The starting design was a 92-residue minibinder modelled against a BolA family transcriptional regulator from Pseudomonadota, with one of its strands lying along a strand of the target.

Target sequence: MSAATIELLRQRLVVLQPESVSIQDDSHLHAGHAGARDGGHYQLQIVAQVFAGKSTIARHRMIYDAAGDLMRGSIHALSIRAEAPGEV

Starting binder: SLEIYIRGYFKDGKIVTNAAFSESKLTKDAIDAFEEVKKLDIKTEKELVKAIKKFGKTMKKILKEKGIDEEIHITPDGEGSELLTFTVSANN

Folding the sequences together gives this model.
């Protein structure tokens, strides 16, 4: 269930000590998408000091590692906006 | 610019893939293209590499159709012992 997945992902991201986290279930935005039944598409906005000085790919890797097994099951695709404080 | 981090895992005799996408105007098109990769019955690393190269070609075609003058770069990223990882970026 997407609400449970969102809450689990939010809890996992605490390890990154984020200043803010926003997660949306985007599965319904992909009309005709067969995979949404087995796992969802999510959009994540996250601000964390640990991202300072890191490339986009490094930030993605950090998020992947924090999410752990959620990326191997419940999360099909994740659209990420990952920023350090002050980048806005 | 679009940056994508793709990981493949061995599960139940095949490779399951997922991806993280940066926010960009191309992200929706990139997710749709990646869903075609997820439909493939990928069982080996060689098949995964072929599928990721096909994904790259699809993204190049999308860029051309939208008139975007950026190149697609695919880089294997070998961090993690159980993971087959790739980064895909669109930039000049």
């Amino acid at each position: 269930m997407s609400a449970a997945t969102i809450e689990l992902l939010r809890q996992r991201l605490v390890v990154l000590q984020p200043e803010s986290v926003s997660i949306q279930d985007d599965s319904h935005l992909h009309a005709g998408h067969a995979g949404a039944r087995d796992g969802g598409h999510y959009q994540l906005q996250i601000v964390a000091q640990v991202f300072a000085g890191k490339s986009t790919i490094a930030r993605h890797r950090m998020i992947y590692d924090a999410a752990g097994d959620l990326m191997r099951g419940s999360i099909h695709a994740l659209s990420i906006r990952a920023e350090a404080p002050g980048e806005v | 610019s679009l940056e994508i981090y793709i990981r493949g895992y061995f599960k139940d005799g095949k490779i399951v893939t997922n991806a993280a996408f940066s926010e960009s105007k191309l992200t929706k098109d990139a997710i749709d293209a990646f869903e075609e990769v997820k439909k493939l019955d990928i069982k080996t690393e060689k098949e995964l590499v072929k599928a990721i190269k096909k994904f790259g070609k699809t993204m190049k075609k999308i860029l051309k159709e939208k008139g975007i003058d950026e190149e697609i770069h695919i880089t294997p990223d070998g961090e993690g012992s159980e993971l087959l990882t790739f980064t895909v970026s669109a930039n000049n």

All structures and effects on binding described here came from computational prediction, and none was measured.

On the binder's second strand, A19 and F21 made backbone hydrogen bonds to target L78, with F21 also bonding to target I80. Binder Y5, R7, N18 and A20 gathered around target Y64, on a neighbouring helix, while binder D77 and E79 formed salt bridges with target R61. The binder's first helix reached target H30, H41 and H76. Each round altered the best design so far, called the reference.

Round 1 tried A19L, at the alanine paired with target L78. Compared with the reference, this binder showed a large loss of predicted affinity. No reliable bound arrangement emerged. Leucine can make the same backbone bonds, so its bulk probably interfered with the fold or the approach of the strands.

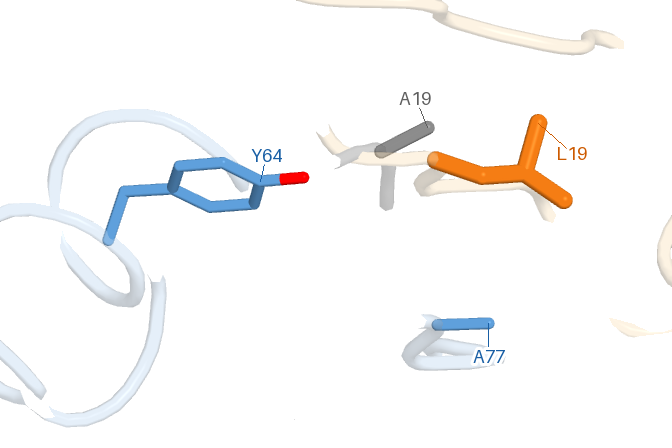
Binder A19L near target Y64 and A77, with the old side chain gray, the new one orange and target residues blue. Each close-up shows one of several predicted models, with close polar atoms joined by dashes; only those that persist from model to model count as bonds in the text.

Round 2 made V49I in the second helix, where valine had no lasting contact with the target. The substitution left predicted binding about as it was. Isoleucine also stayed off the interface, and binder E3 lost its contact with target I57 at no apparent cost. The reference was kept.

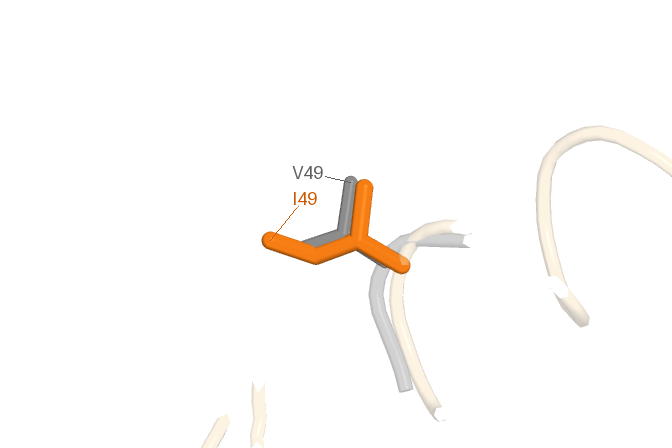
Binder V49I, with no target residue near enough to draw.

Round 3 combined I4M, N18M and A19S. On the first strand, I4 only grazed target I57. N18 hydrogen-bonded to target Y64 and the M71 backbone, and A19 paired with target L78. Predicted engagement of the target waned sharply, leaving no dependable complex. Methionine lacks asparagine's hydrogen-bonding amide, a plausible cause, though any of the substitutions could have contributed.

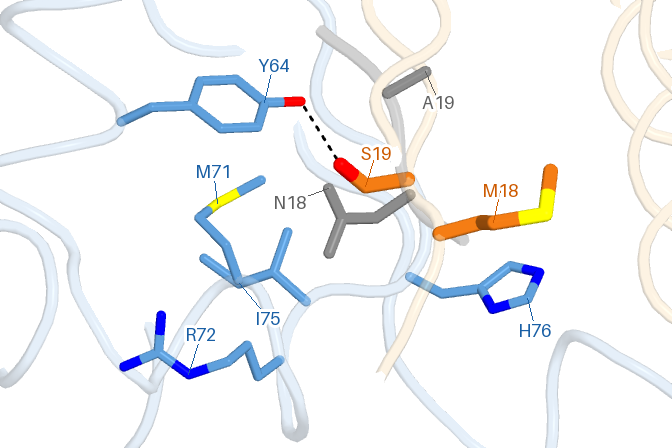
Binder N18M and A19S with target Y64, M71, I75 and H76.

Round 4 introduced A20V, E23Y and E79D. A20 had nestled against target Y64 and I80. In the loops, E23 bonded to target Q45 and I80, and E79 paired with target R61. The variant was predicted to rank far below the reference and could not be placed with confidence. Valine may have fitted the alanine's space poorly, but the loop changes were not tested separately.

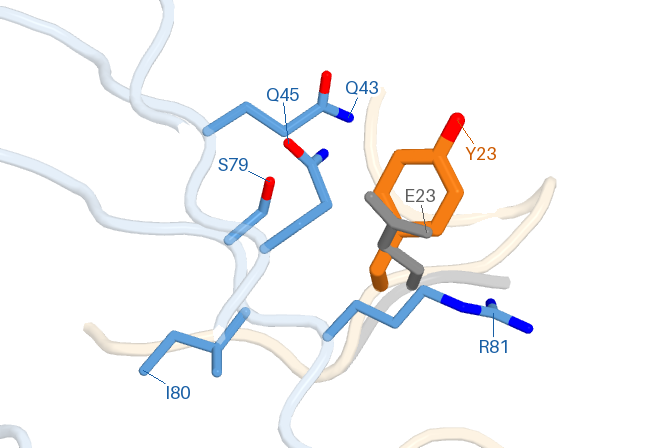
Binder E23Y with target Q45, I80 and R81.

Round 5 brought E3Q, A20G and E35V. First-strand E3 had rested on target T56 and I57, A20 on target Y64 and I80, and helical E35 had hydrogen-bonded to target H41. With these substitutions, the modelled complex was much weaker and its geometry uncertain. Glycine removes a packing methyl group and loosens a strand, while valine's side chain cannot hydrogen-bond; either might have mattered.

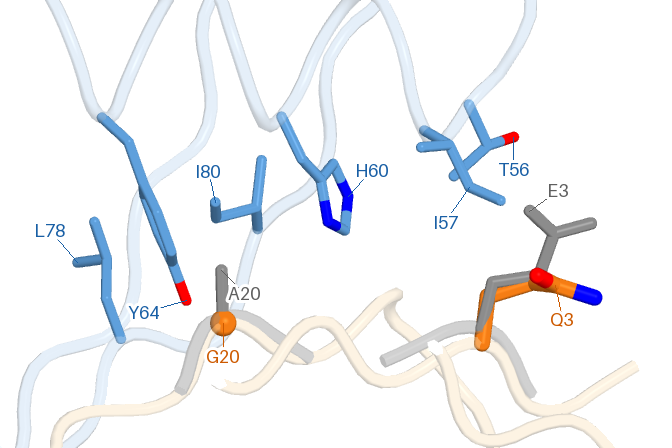
Binder A20G and E3Q with target T56, I57, Y64 and I80.

Round 6 tested E3S, N18L and F21L. E3 had touched target T56 and I57, N18 had met target Y64, M71 and H76, and F21 had leaned on target A77. The predicted hold on the target became far looser. With no trustworthy placement, new contacts could not be read, although the missing N18 amide was again a suspect.

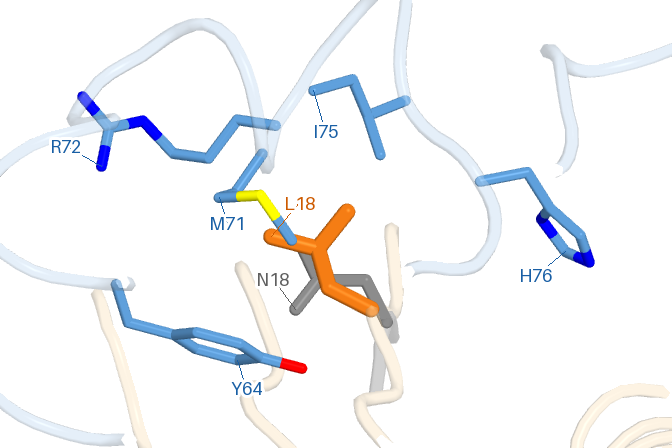
Binder N18L with target Y64, M71, R72 and H76.

Round 7 made S24N in a loop, with P76I and G78V in the third strand. None of the old residues touched the target consistently. Compared with the reference, the binder showed a large gain in predicted affinity, and it became the new reference.

The new residues also made no steady contact, but the interface shifted. Binder N18 gained a hydrogen bond to the target I75 backbone, E79 a salt bridge to target R72, and E82 one to target R61. Binder E23 lost its bonds to target Q45 and I80, and E3 left target I57. Isoleucine and valine suit strands much better than proline and glycine, so a better-formed sheet is a reasonable inference, though no single substitution can take the credit.

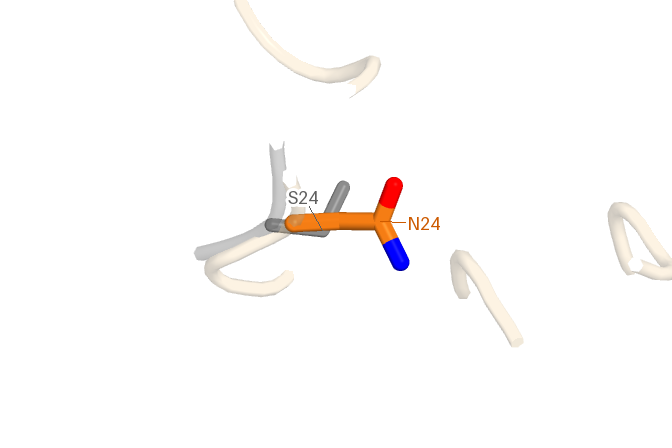
Binder S24N, with no target residue within drawing range.

Round 8 tried N18L alone, where asparagine now bonded to target Y64 and the backbones of M71 and I75. The substitution greatly weakened predicted binding. Leucine still lay against target Y64, M71 and H76 and made a backbone bond to that tyrosine, but the side-chain hydrogen bonds vanished, as did binder A19's bond to target Y64. Nonpolar packing apparently could not replace an amide that satisfied the target's exposed backbone.

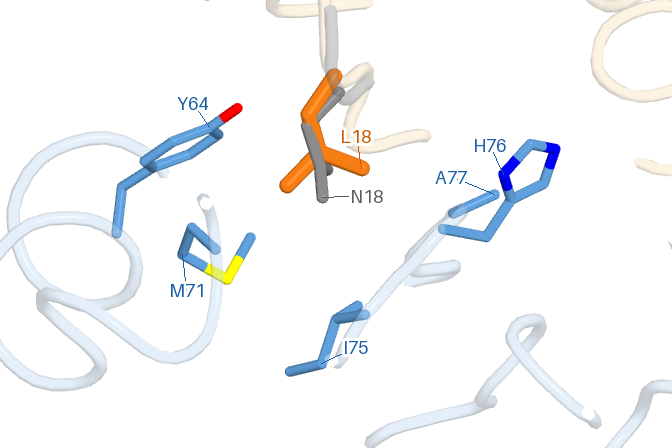
Binder N18L with target Y64, M71, I75 and H76.

Round 9 combined R7E, F21N and E82K. First-strand R7 had formed a salt bridge with target D65, F21 had paired with target L78 and I80, and fourth-strand E82 had bridged to target R61. Modelled engagement fell steeply. Those salt bridges disappeared, along with binder N18's contacts to target Y64 and A19's pairing with target L78, although N21 kept its backbone bonds. The reversals put like charges near each other, a likely penalty that could not be separated from losing the aromatic ring.

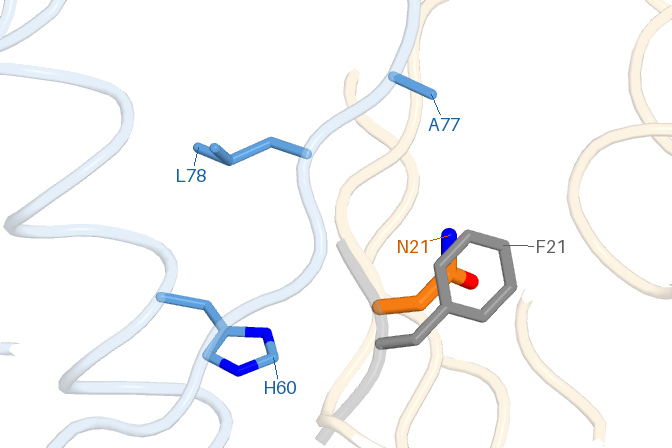
Binder F21N with target H60, A77 and L78.

Round 10 introduced Y5R, A19I and E79D. First-strand Y5 had spread across target I57, H60, R61 and Y64. A19 bonded to target Y64 and L78, and E79 to target R72. The prediction put this binder far below the reference, without a credible docked structure. Arginine beside target R61 could be repulsive, and a larger residue at binder position 19 recalled round 1.

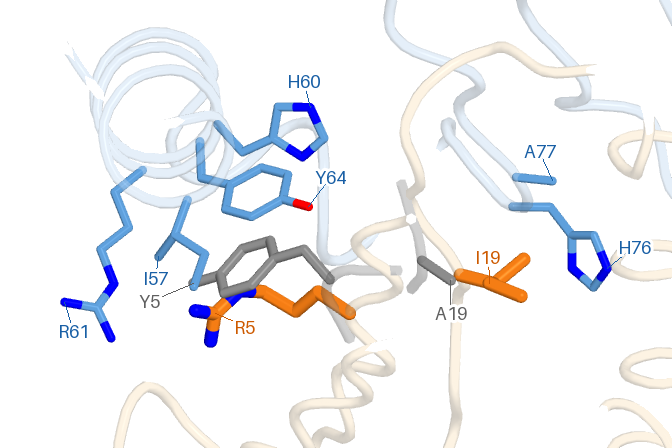
Binder Y5R and A19I with target I57, H60, R61, Y64 and A77.

Round 11 placed S81E, L84E and T85D on the fourth strand, at positions without sustained target contact. With them, the computed complex was tighter, and this design became the reference. The new acids formed no stable contacts either, so the interface did not explain the gain. Longer-range attraction to the target's arginines is one possibility.

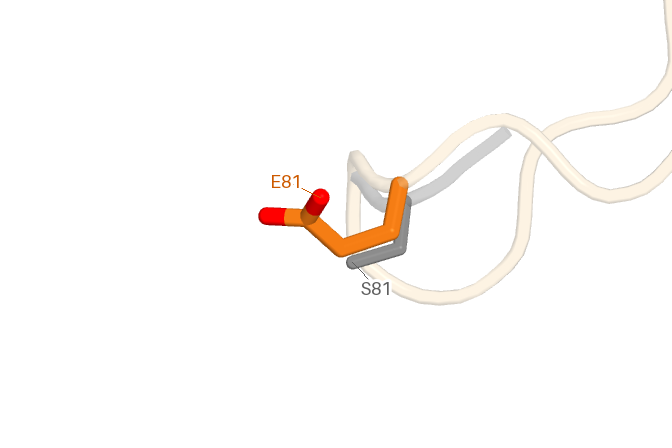
Binder S81E, with no target residue close enough to show.

Round 12 returned to V49I, with the helical valine still off the interface. The predicted hold was neither appreciably tighter nor looser. Isoleucine again found no partner on the target, and the substitution was not kept.

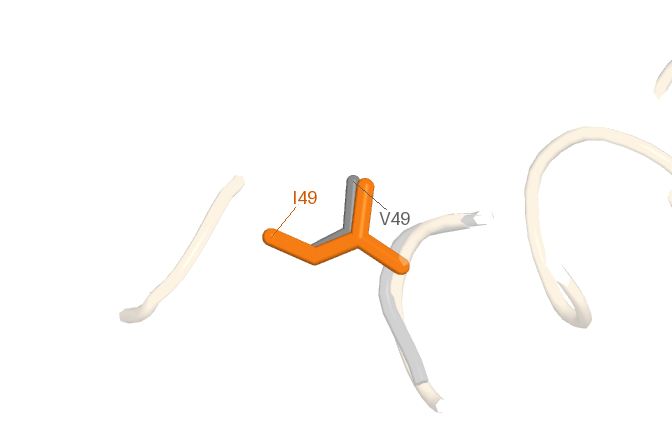
Binder V49I, too far from the target for any of its residues to be drawn.

Round 13 tried V16K on the second strand, where valine made no regular contact with the target. Relative to the reference, predicted affinity rose, and the substitution was carried forward. Lysine made no lasting contact itself, which suggests an indirect effect. Binder E23 regained its backbone bond to target I80, I31 met target A77, and E35 hydrogen-bonded to target H76. Meanwhile, binder Y9 lost contact with target M71, and N18 with target Y64.

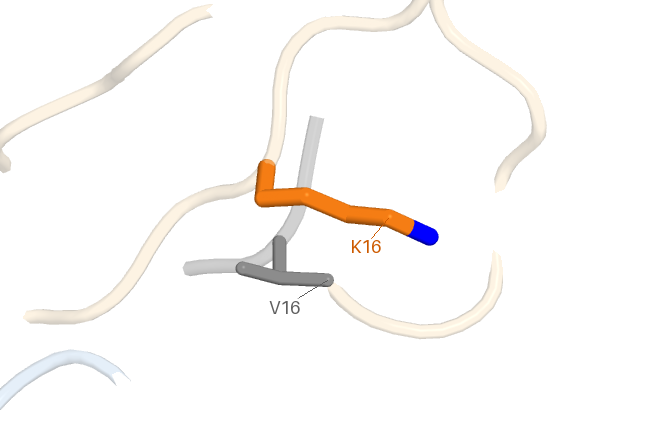
Binder V16K, with no target residue near enough to appear.

Round 14 made D77A, replacing the third-strand aspartate that bridged to target R61. This weakened predicted binding severely. Alanine did not engage the target, binder E82 also lost target R61, and E35 let go of target H76. The aspartate probably held the arginine in position and helped orient the whole binder.

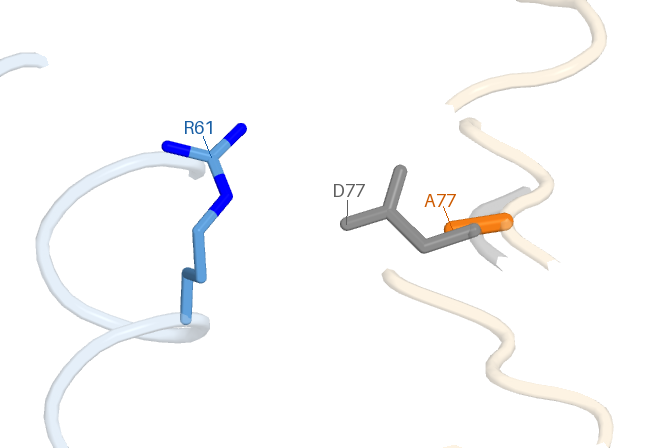
Binder D77A with target R61.

Round 15 tested R7V, at the arginine that lay on target Y64 and paired with target D65. Predicted engagement persisted essentially unchanged, and the reference stayed. Valine kept the tyrosine contact without the salt bridge, suggesting that the bridge was dispensable and that its loss alone did not explain round 9.

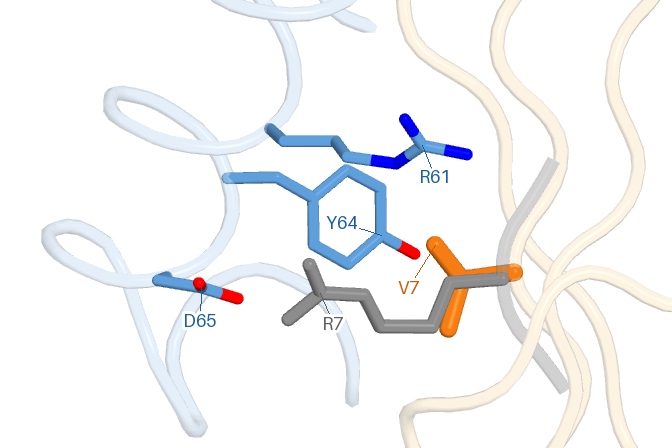
Binder R7V with target R61, Y64 and D65.

Round 16 combined R7K, A19F and A20W. R7 touched target Y64 and D65, while both alanines now only brushed target Y64, L78 and nearby residues. The variant ranked far below the reference as a predicted binder, and no convincing complex formed. Lysine preserved the charge, so crowding by the large rings seems the likelier cause, though it was not isolated.

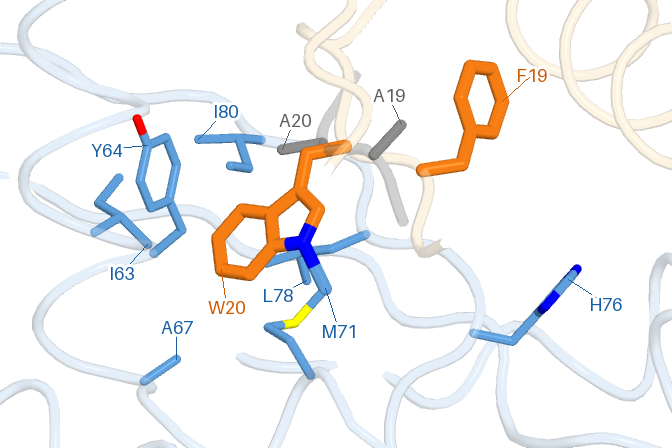
Binder A20W and A19F with target Y64, M71, L78 and I80.

The best design overall came from round 13 and carried V16K, S24N, P76I, G78V, S81E, L84E and T85D. It was predicted to bind far better than the start, with a confidently modelled interface.

Final binder: SLEIYIRGYFKDGKIKTNAAFSENKLTKDAIDAFEEVKKLDIKTEKELVKAIKKFGKTMKKILKEKGIDEEIHITIDVEGEELEDFTVSANN

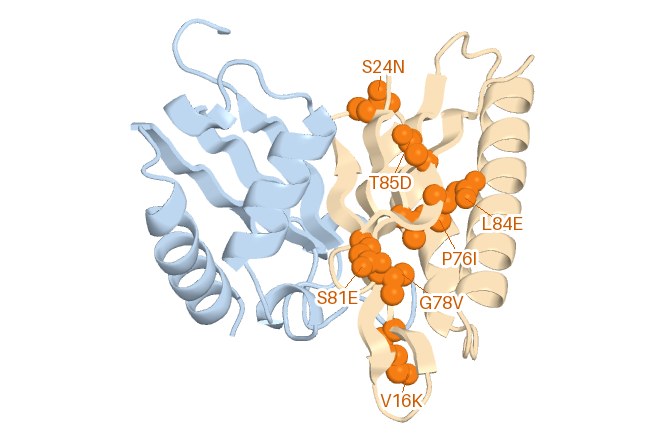
The final complex, with the target pale blue, the binder pale orange and side chains that differ from the start as orange spheres.

The predictions favored a binder that paired its backbone at F21 and E23 with the target's L78 to I80 strand. The clearest side-chain preferences were an amide at binder position 18 for the target M71 and I75 backbones, an acid at 77 for target R61, supported by binder E82, and alanine at 19. Binder Y5 covered the target helix, and E35 and K38 hydrogen-bonded to target H76, though these, like A20 and F21, were never tested alone. Binder position 7 accepted either arginine or valine against target Y64.

The predictions disfavored bulk at binder position 19, a nonpolar residue at 18 and removal of the acid at 77, as well as combinations that replaced A20 or reversed charges facing the target. Every predicted gain came from positions outside direct contact, which favored preserving the interface while adjusting strand preference and charge around it.